# A nanobody against a Nocardioidaceae thioredoxin domain-containing protein

The surface covered on this target, a thioredoxin domain-containing protein from Nocardioidaceae, consisted largely of loops and helices. It presented aromatic and aliphatic side chains, arginines and exposed backbone groups.

Target sequence: MSRPGLRGAFLTALLVASLTACTSDDGGGFDVRPPDVQVDTPELRRVKARIGMEDCEPGTGQPVEGGLPELTLPCLGGGPEVELSSLRGPLVINLWQAFCEPCRDEMPVLEEFHQQYADRVRIVGVDFNDVNPEGAMALAEETGATYPSVADPGGELMGESTFAVARRGLPAFVFVDADGVVVGQDSGGVESMDELKGLVAEHLGVDL

Starting nanobody: EVQLVESGGGLVQAGGSLRLSCVASGIALGDYWLAWYRQPPGNERDWVATIFYVYTFYADSVKGRFTVSRDNAKNTLYLQMNSLEPEDTATYYCWDMFRNIWGQGTLVTVSS

The predicted pose of the binder on its target:
Amino acid sequence: MSRPGLRGAFLTALLVASLTACTSDDGGGFDVRPPDVQVDTPELRRVKARIGMEDCEPGTGQPVEGGLPELTLPCLGGGPEVELSSLRGPLVINLWQAFCEPCRDEMPVLEEFHQQYADRVRIVGVDFNDVNPEGAMALAEETGATYPSVADPGGELMGESTFAVARRGLPAFVFVDADGVVVGQDSGGVESMDELKGLVAEHLGVDL
Amino acid sequence: EVQLVESGGGLVQAGGSLRLSCVASGIALGDYWLAWYRQPPGNERDWVATIFYVYTFYADSVKGRFTVSRDNAKNTLYLQMNSLEPEDTATYYCWDMFRNIWGQGTLVTVSS
Repeated sequence: MSRPGLRGAFLTALLVASLTACTSDDGGGFDVRPPDVQVDTPELRRVKARIGMEDCEPGTGQPVEGGLPELTLPCLGGGPEVELSSLRGPLVINLWQAFCEPCRDEMPVLEEFHQQYADRVRIVGVDFNDVNPEGAMALAEETGATYPSVADPGGELMGESTFAVARRGLPAFVFVDADGVVVGQDSGGVESMDELKGLVAEHLGVDL
Repeated sequence: EVQLVESGGGLVQAGGSLRLSCVASGIALGDYWLAWYRQPPGNERDWVATIFYVYTFYADSVKGRFTVSRDNAKNTLYLQMNSLEPEDTATYYCWDMFRNIWGQGTLVTVSS
């Protein structure tokens, strides 16, 4: 990798270092280049307003151990950005995208939960690894989803252990407690309000 | 026009190995989310392995036995399957999640 130092006093030492560099020895984290996708356009704002999808609420917390990653994501269809590590629960994060048929099937259940229990347990969607924000808004309209979503079109969350469930596909849930700690992950879709309330009780300890 | 085509399936005895290929045409696979799934006979499609940029992830049932890799110059996704078990019998599919495109599948049968 490095050849500029070959003029220096290290010509003979270079061979030893090169024998040890066969692994992914990058010092950085999950290093991806997100696609150039605009999730906040005038057209998307008009659709968001028409369906009544809520704007994202920025959190006020600081990063915590075992909490959500330090990653700022745009609000789908416009609104404030969200620094994920600032969010506090009780919170259900739902990863979805435009082409996810099981996501379509569960979203009405999530919306019913949102309408009944948002003052106790909030839902925040993540439009995950989705380069089709127009299709995502169409799905939200079709299913009646009004809870807010952030967008992660590059799928940056896939590298985070707190979102490891996403590596299997969608839909996926991540549960965040009042202290901002990720306390659970689950894959697969819910088919009923009772099933969703069961997951909430299991992971967040909140009986609804 | 745009296709993912799997190959390399077949009949193999337990303990054997196979290498599956998924060749893309009409698109470049790129560095986005690519995955292998499998559908055992009479069952739902199950996740096997994901490659996302340089990172790889595996289902617990295949970890240590299967390896996913990609060769962008050949526009091909691979699944190296070692130490095969009868429970690995399934139709294997490649998936480009970014474009939501599936291949047609290739059948792997592992006999005891």

No binder here was made or assayed; structures and outcomes alike were computed. Numbering runs sequentially along each chain, without an antibody scheme.

Initially, binder Y37 and T50 hydrogen-bonded to the backbone of target R168 and R167, respectively, while binder W47 lay against both arginines. Binder W33, F52 and F57 surrounded target M158, binder Y55 met target F30 and D31, and binder M97 touched target L170. Each candidate was made from, and compared with, the best design so far, called the reference.

## T50E

Binder T50, in CDR2, hydrogen-bonded to the backbone of target R167. T50E was predicted to disfavor complex formation strongly and was dropped. No reliable binding geometry emerged. Glutamate may have been too long for this close approach, despite the arginines nearby.

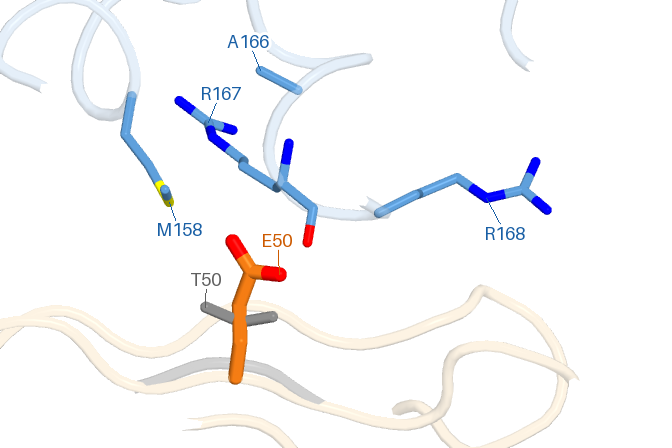
T50E overlaid on the earlier pose, with the old side chain gray, the new one orange and target M158, A166, R167 and R168 blue. Only one of the repeated predictions is pictured each time, with dashes for its possible hydrogen bonds; the discussion ignores those that don't recur across predictions.

## F57E

Binder F57, in CDR2, rested on target M158 and R167. F57E produced much weaker predicted binding and was discarded. The candidate could not be placed with confidence, perhaps because a carboxylate is a poor cover for methionine and the hydrocarbon portion of arginine.

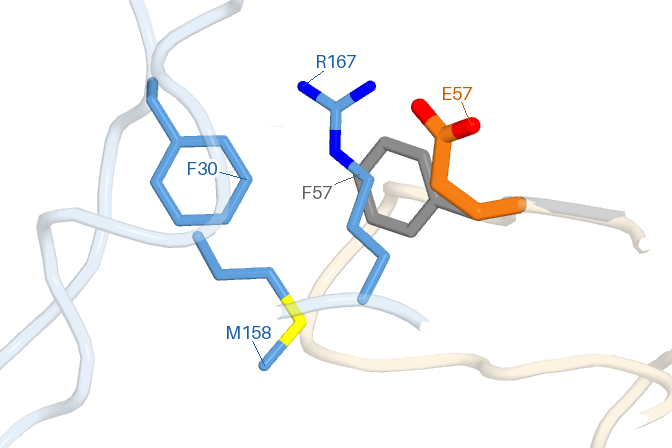
F57E overlaid on the earlier pose beside target F30, M158 and R167.

## Y32W+F52K

Binder Y32, in CDR1, had no stable contact, whereas F52, in CDR2, touched target F30, N129 and M158. Y32W+F52K left the modelled hold far looser, and the reference stood. The binding mode was uncertain. Replacing a packed ring with a charge was a plausible cause, although the swaps were not separated.

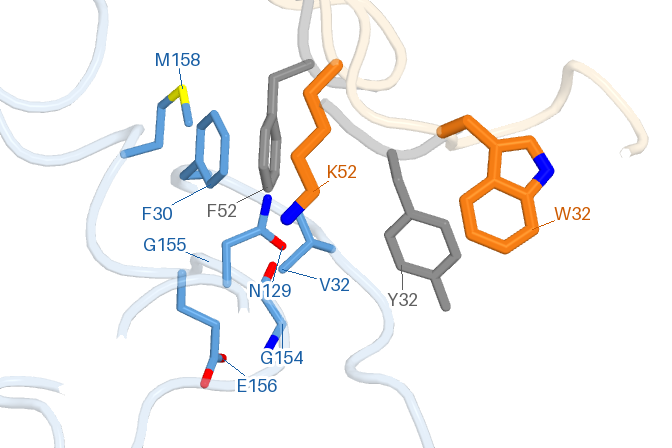
Y32W+F52K overlaid on the earlier pose near target F30, V32, N129 and M158.

## F57W

F57W enlarged the binder ring lying against target M158 and R167. Predicted affinity stayed about the same, so phenylalanine was retained. Tryptophan kept both partners and reached target F30, while binder M97 lost target L170. The gain and loss may have cancelled.

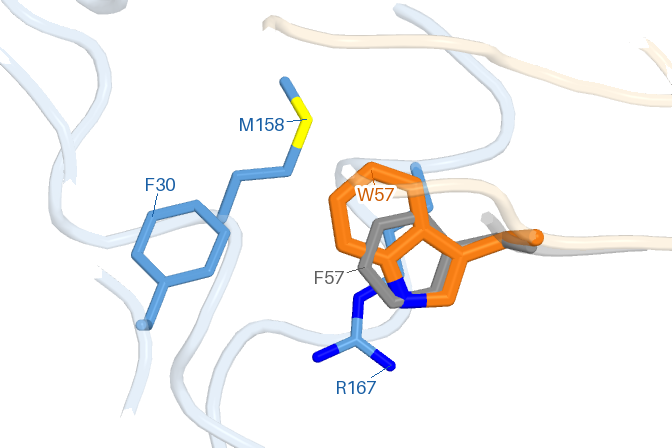
F57W with target F30, M158 and R167.

## N100L

Binder N100, in CDR3, had no lasting contact with the target. The N100L candidate seemed, as modelled, to bind less strongly than the reference and was set aside. Without a dependable pose, no contact explained the loss.

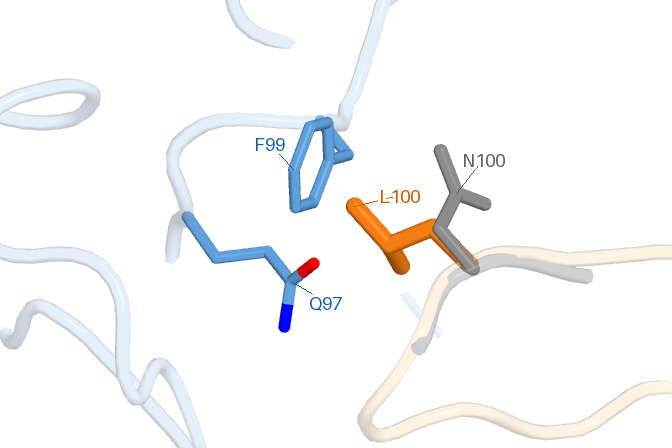
N100L overlaid on the earlier pose near target Q97 and F99.

## F98Y+N100R

Neither F98 nor N100 in the binder's CDR3 touched the target consistently. F98Y+N100R was predicted to disfavor complex formation and was not kept. The candidate's placement was unresolved, and the effects of the added hydroxyl and charge could not be distinguished.

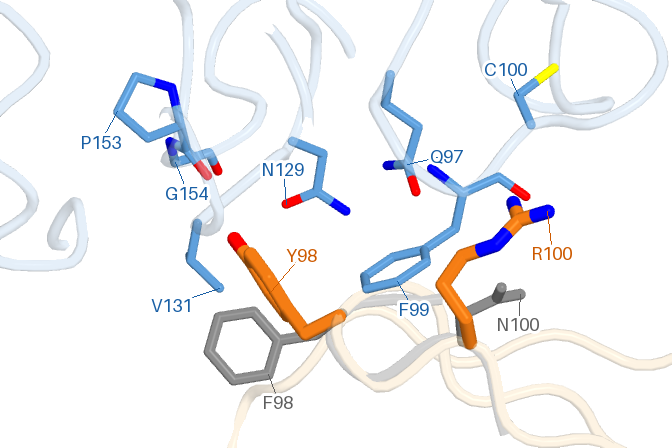
F98Y+N100R overlaid on the earlier pose near target Q97, F99, N129 and V131.

## N100Y

N100Y put an aromatic ring in place of the binder's unengaged asparagine. It produced tighter predicted binding and became the reference. Tyrosine settled against target F99 and C100. Since leucine had fared poorly, a broad, flat ring probably mattered more than hydrophobicity alone.

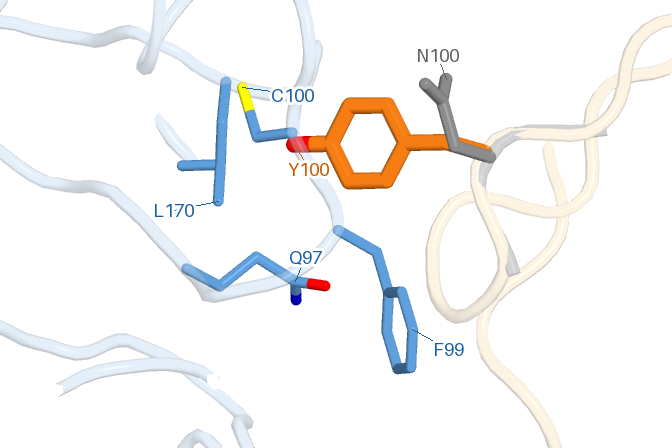
N100Y, with the old binder overlaid on the new pose, beside target Q97, F99, C100 and L170.

## Y32G

Binder Y32 still lacked a regular partner on the target. Y32G left the computed hold tighter and was carried forward. Glycine made no persistent contact either, so direct interactions did not explain the gain. CDR1 may have been freer to adjust.

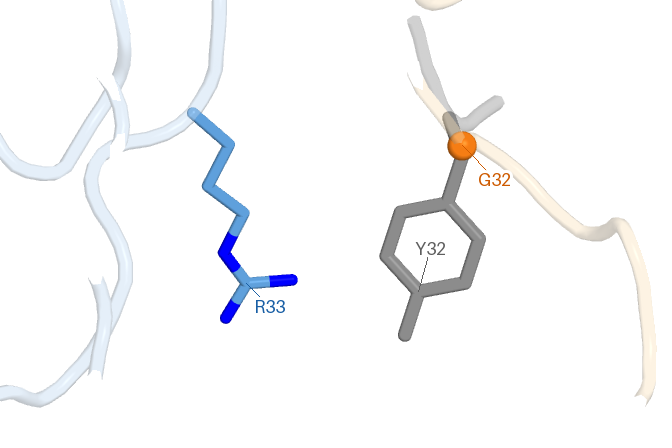
Y32G with target R33.

## W33K+F98W

Binder W33, in CDR1, touched target F128, N129, M158, G169 and L170, and binder F98 now met target F99 and V131. W33K+F98W weakened predicted affinity, and neither swap was kept.

Lysine lay along target M158 and R167 and hydrogen-bonded to the backbone of target A166. Binder W98 touched target V131 and hydrogen-bonded to N129, while binder M97 gained target Q97 and F128. These additions perhaps failed to repay the lost aromatic packing, though neither swap could be blamed alone.

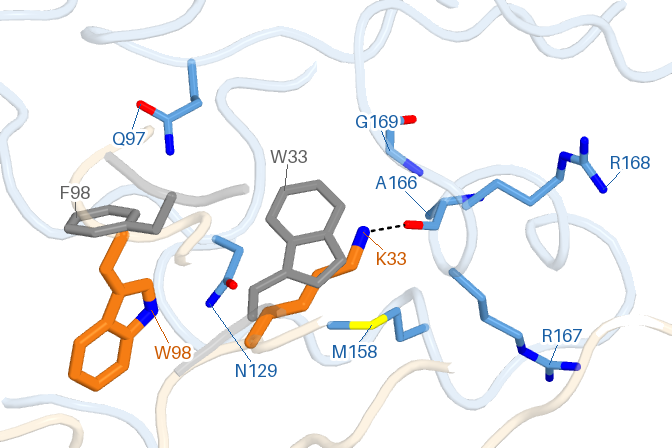
W33K+F98W with target Q97, N129, M158, A166 and R167.

## F98N

Binder F98 leaned on target F99 and V131. The F98N candidate appeared in the prediction to bind more strongly and became the reference. Asparagine only grazed target Q97, F99 and N129, but binder Y55 gained target V32 and binder M97 gained target G169. The smaller residue may have let other positions seat better.

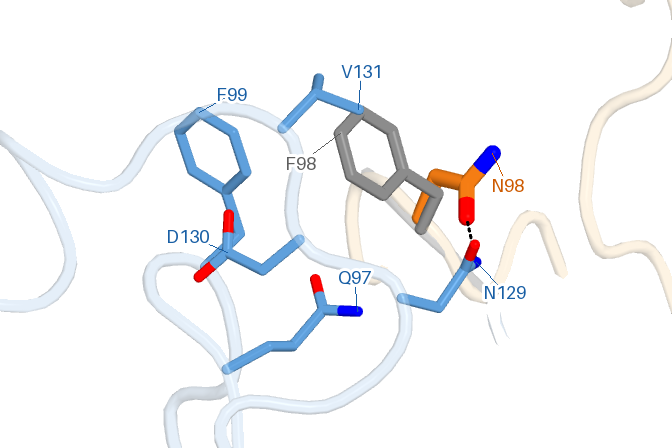
F98N with target Q97, F99, N129 and V131.

## Y53Q

Binder Y53, in CDR2, touched target V32. Y53Q was predicted to leave complex formation essentially unaffected, and the reference stood. Glutamine kept that contact and hydrogen-bonded to the backbone of target R33, while binder F52 lost target G155. The new bond may have done little more than replace one to water.

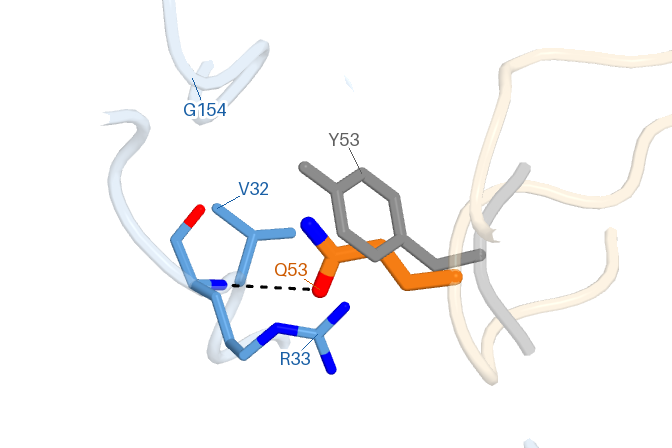
Y53Q with target V32, R33 and G154.

## F52W+Y53F

Binder F52 contacted target F30, V32, N129, G155 and M158, and binder Y53 shared target V32. F52W+Y53F produced weaker computed binding and was dropped. Tryptophan lost target N129, phenylalanine made no steady contact, and binder Y55 stopped packing against target D31. Either swap could have unsettled CDR2.

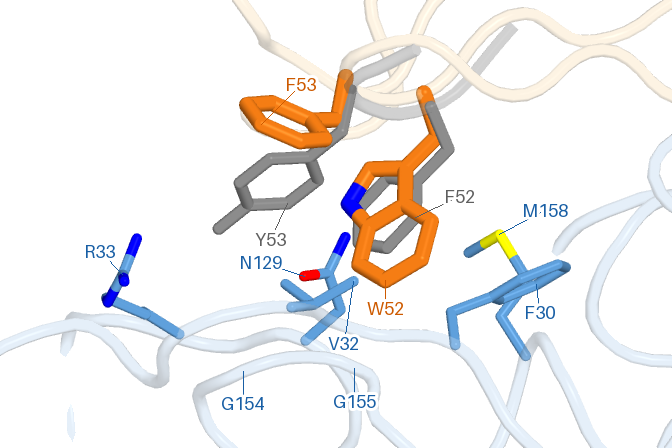
F52W+Y53F with target F30, V32, N129 and M158.

## W33F+Y53Q

Binder W33 spanned target F128, N129, M158, G169 and L170, while binder Y53 met target V32. W33F+Y53Q left the modelled hold tighter, and both swaps entered the reference.

Phenylalanine covered target M158, R167 and G169, and glutamine kept target V32. Binder W95 reached target G169, and binder M97 gained target F128 and a backbone hydrogen bond to target Q97, although binder F52 lost target F30 and G155. Because Y53Q alone had been neutral, the smaller ring probably made the difference, perhaps by making room for CDR3.

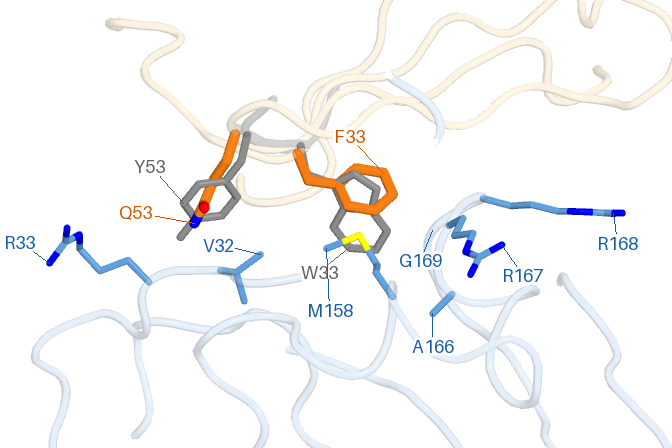
W33F+Y53Q with target V32, M158, R167 and G169.

## Y100K

Binder Y100 lay against target F99, C100 and P102. Y100K sharply weakened predicted affinity and was discarded. No trustworthy pose remained, suggesting that a flexible, charged chain could not replace the ring on this largely nonpolar patch.

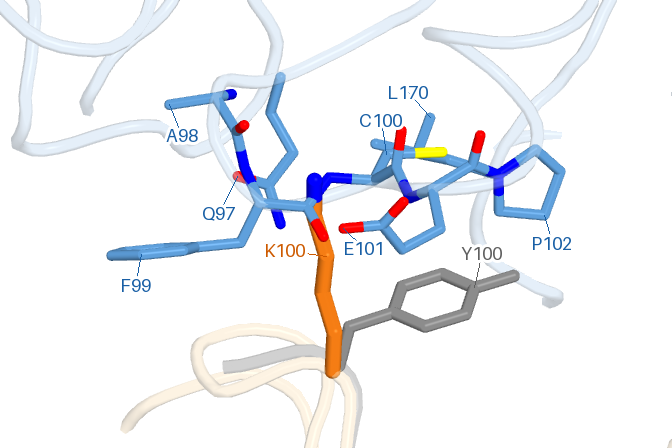
Y100K overlaid on the earlier pose near target F99, C100, E101 and P102.

## F52G

Binder F52 bridged target V32, N129 and M158. The F52G candidate seemed, by computation, to bind far less strongly and was not retained. Glycine held no stable contact and the binder shifted, separating its F33 from target R167 and G169 and its Y55 from target F30. The phenyl ring probably helped set the binder's orientation.

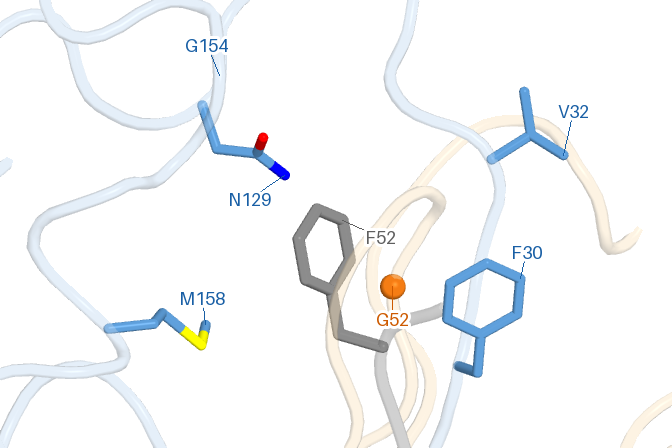
F52G with target F30, V32, N129 and M158.

## F57L

Binder F57 now covered target F30, M158 and R167. F57L was predicted to disfavor complex formation greatly, and the reference stood. No convincing arrangement was found. With tryptophan tolerated but neither leucine nor glutamate, this site appeared to need an aromatic face.

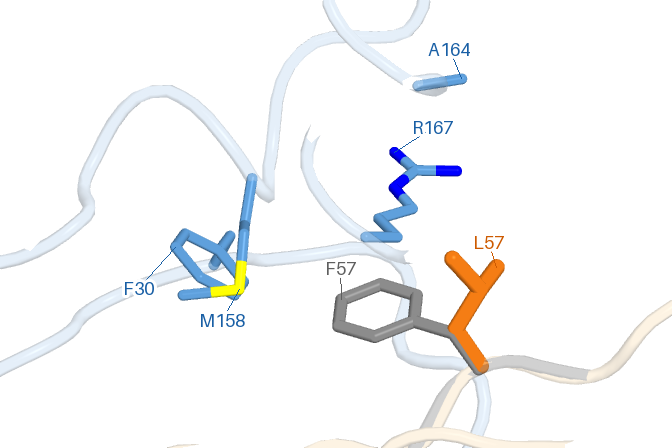
F57L overlaid on the earlier pose beside target F30, M158 and R167.

## F52T+F57W

Binder F52 touched target V32, N129 and M158, and binder F57 touched target F30, M158 and R167. F52T+F57W produced much weaker predicted binding and was dropped.

Threonine scarcely reached target M158, while tryptophan met target M158, G159 and R167. The binder moved, and its F33 and Y55 lost the same contacts as with F52G. That resemblance pointed to F52T, although F57W had been neutral only in an earlier background.

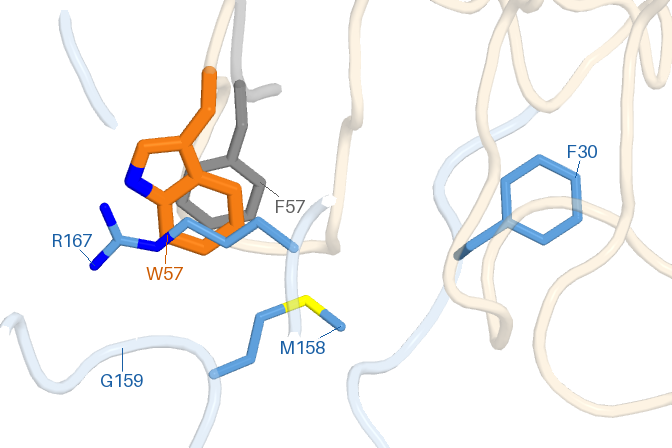
F57W with target F30, M158, G159 and R167.

## T50E in the updated reference

Binder T50 still hydrogen-bonded to the backbone of target R167. T50E left the predicted hold far looser and was rejected. Again no reliable pose emerged, suggesting a local constraint that gains elsewhere had not relieved.

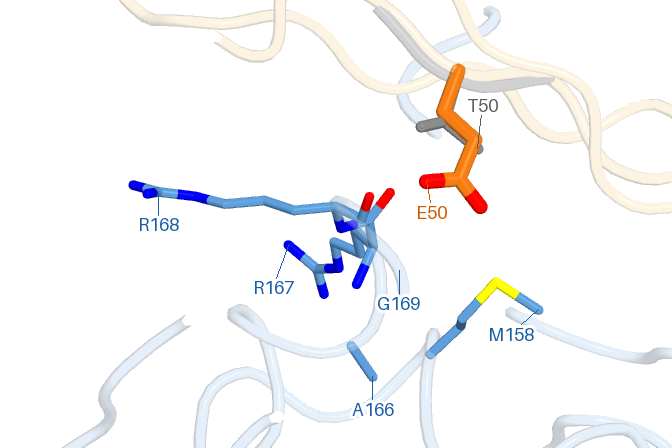
T50E overlaid on the earlier pose near target A166, R167, R168 and G169.

## The resulting design and the target's preferences

The best design carried Y32G+W33F+Y53Q+F98N+N100Y. It was predicted to bind far better than the start, with a confidently modelled interface.

Final sequence: EVQLVESGGGLVQAGGSLRLSCVASGIALGDGFLAWYRQPPGNERDWVATIFQVYTFYADSVKGRFTVSRDNAKNTLYLQMNSLEPEDTATYYCWDMNRYIWGQGTLVTVSS

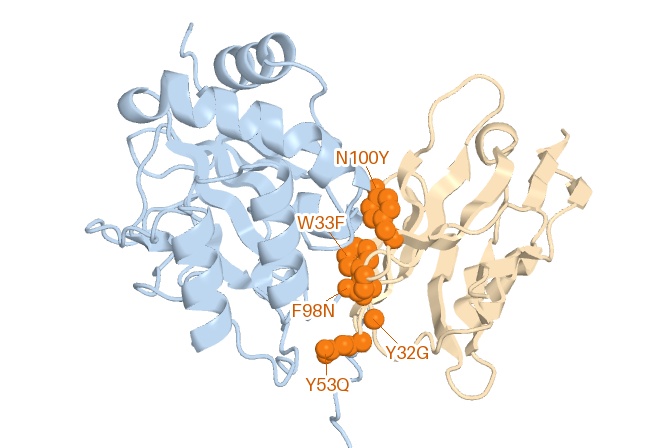
The whole final complex, with the target pale blue, the binder pale orange and side chains differing from the start as orange spheres.

The predictions favored aromatic rings around target M158: phenylalanine at binder positions 33, 52 and 57, with tryptophan tolerated at 57 in the starting design. They also favored tyrosine at binder position 100, against target F99, C100 and P102.

Backbone hydrogen bonds complemented this packing, joining binder Y37, T50 and Y55 to target R168, R167 and D31, respectively. In the final model, binder M97 and N98 both hydrogen-bonded to target Q97, and N98 also to the backbone of target N129. Binder W47 and W95 added packing but, like Y37, Y55 and M97, were never varied. Less bulk was preferred at binder positions 32 and 98, as glycine and asparagine, while position 53 accepted glutamine or tyrosine.

The predictions argued against glutamate at binder position 50, small residues at 52, and aliphatic or charged replacements at 57 and 100. Even beside charged target residues, they favored well-fitted rings and backbone hydrogen bonds over an added opposite charge.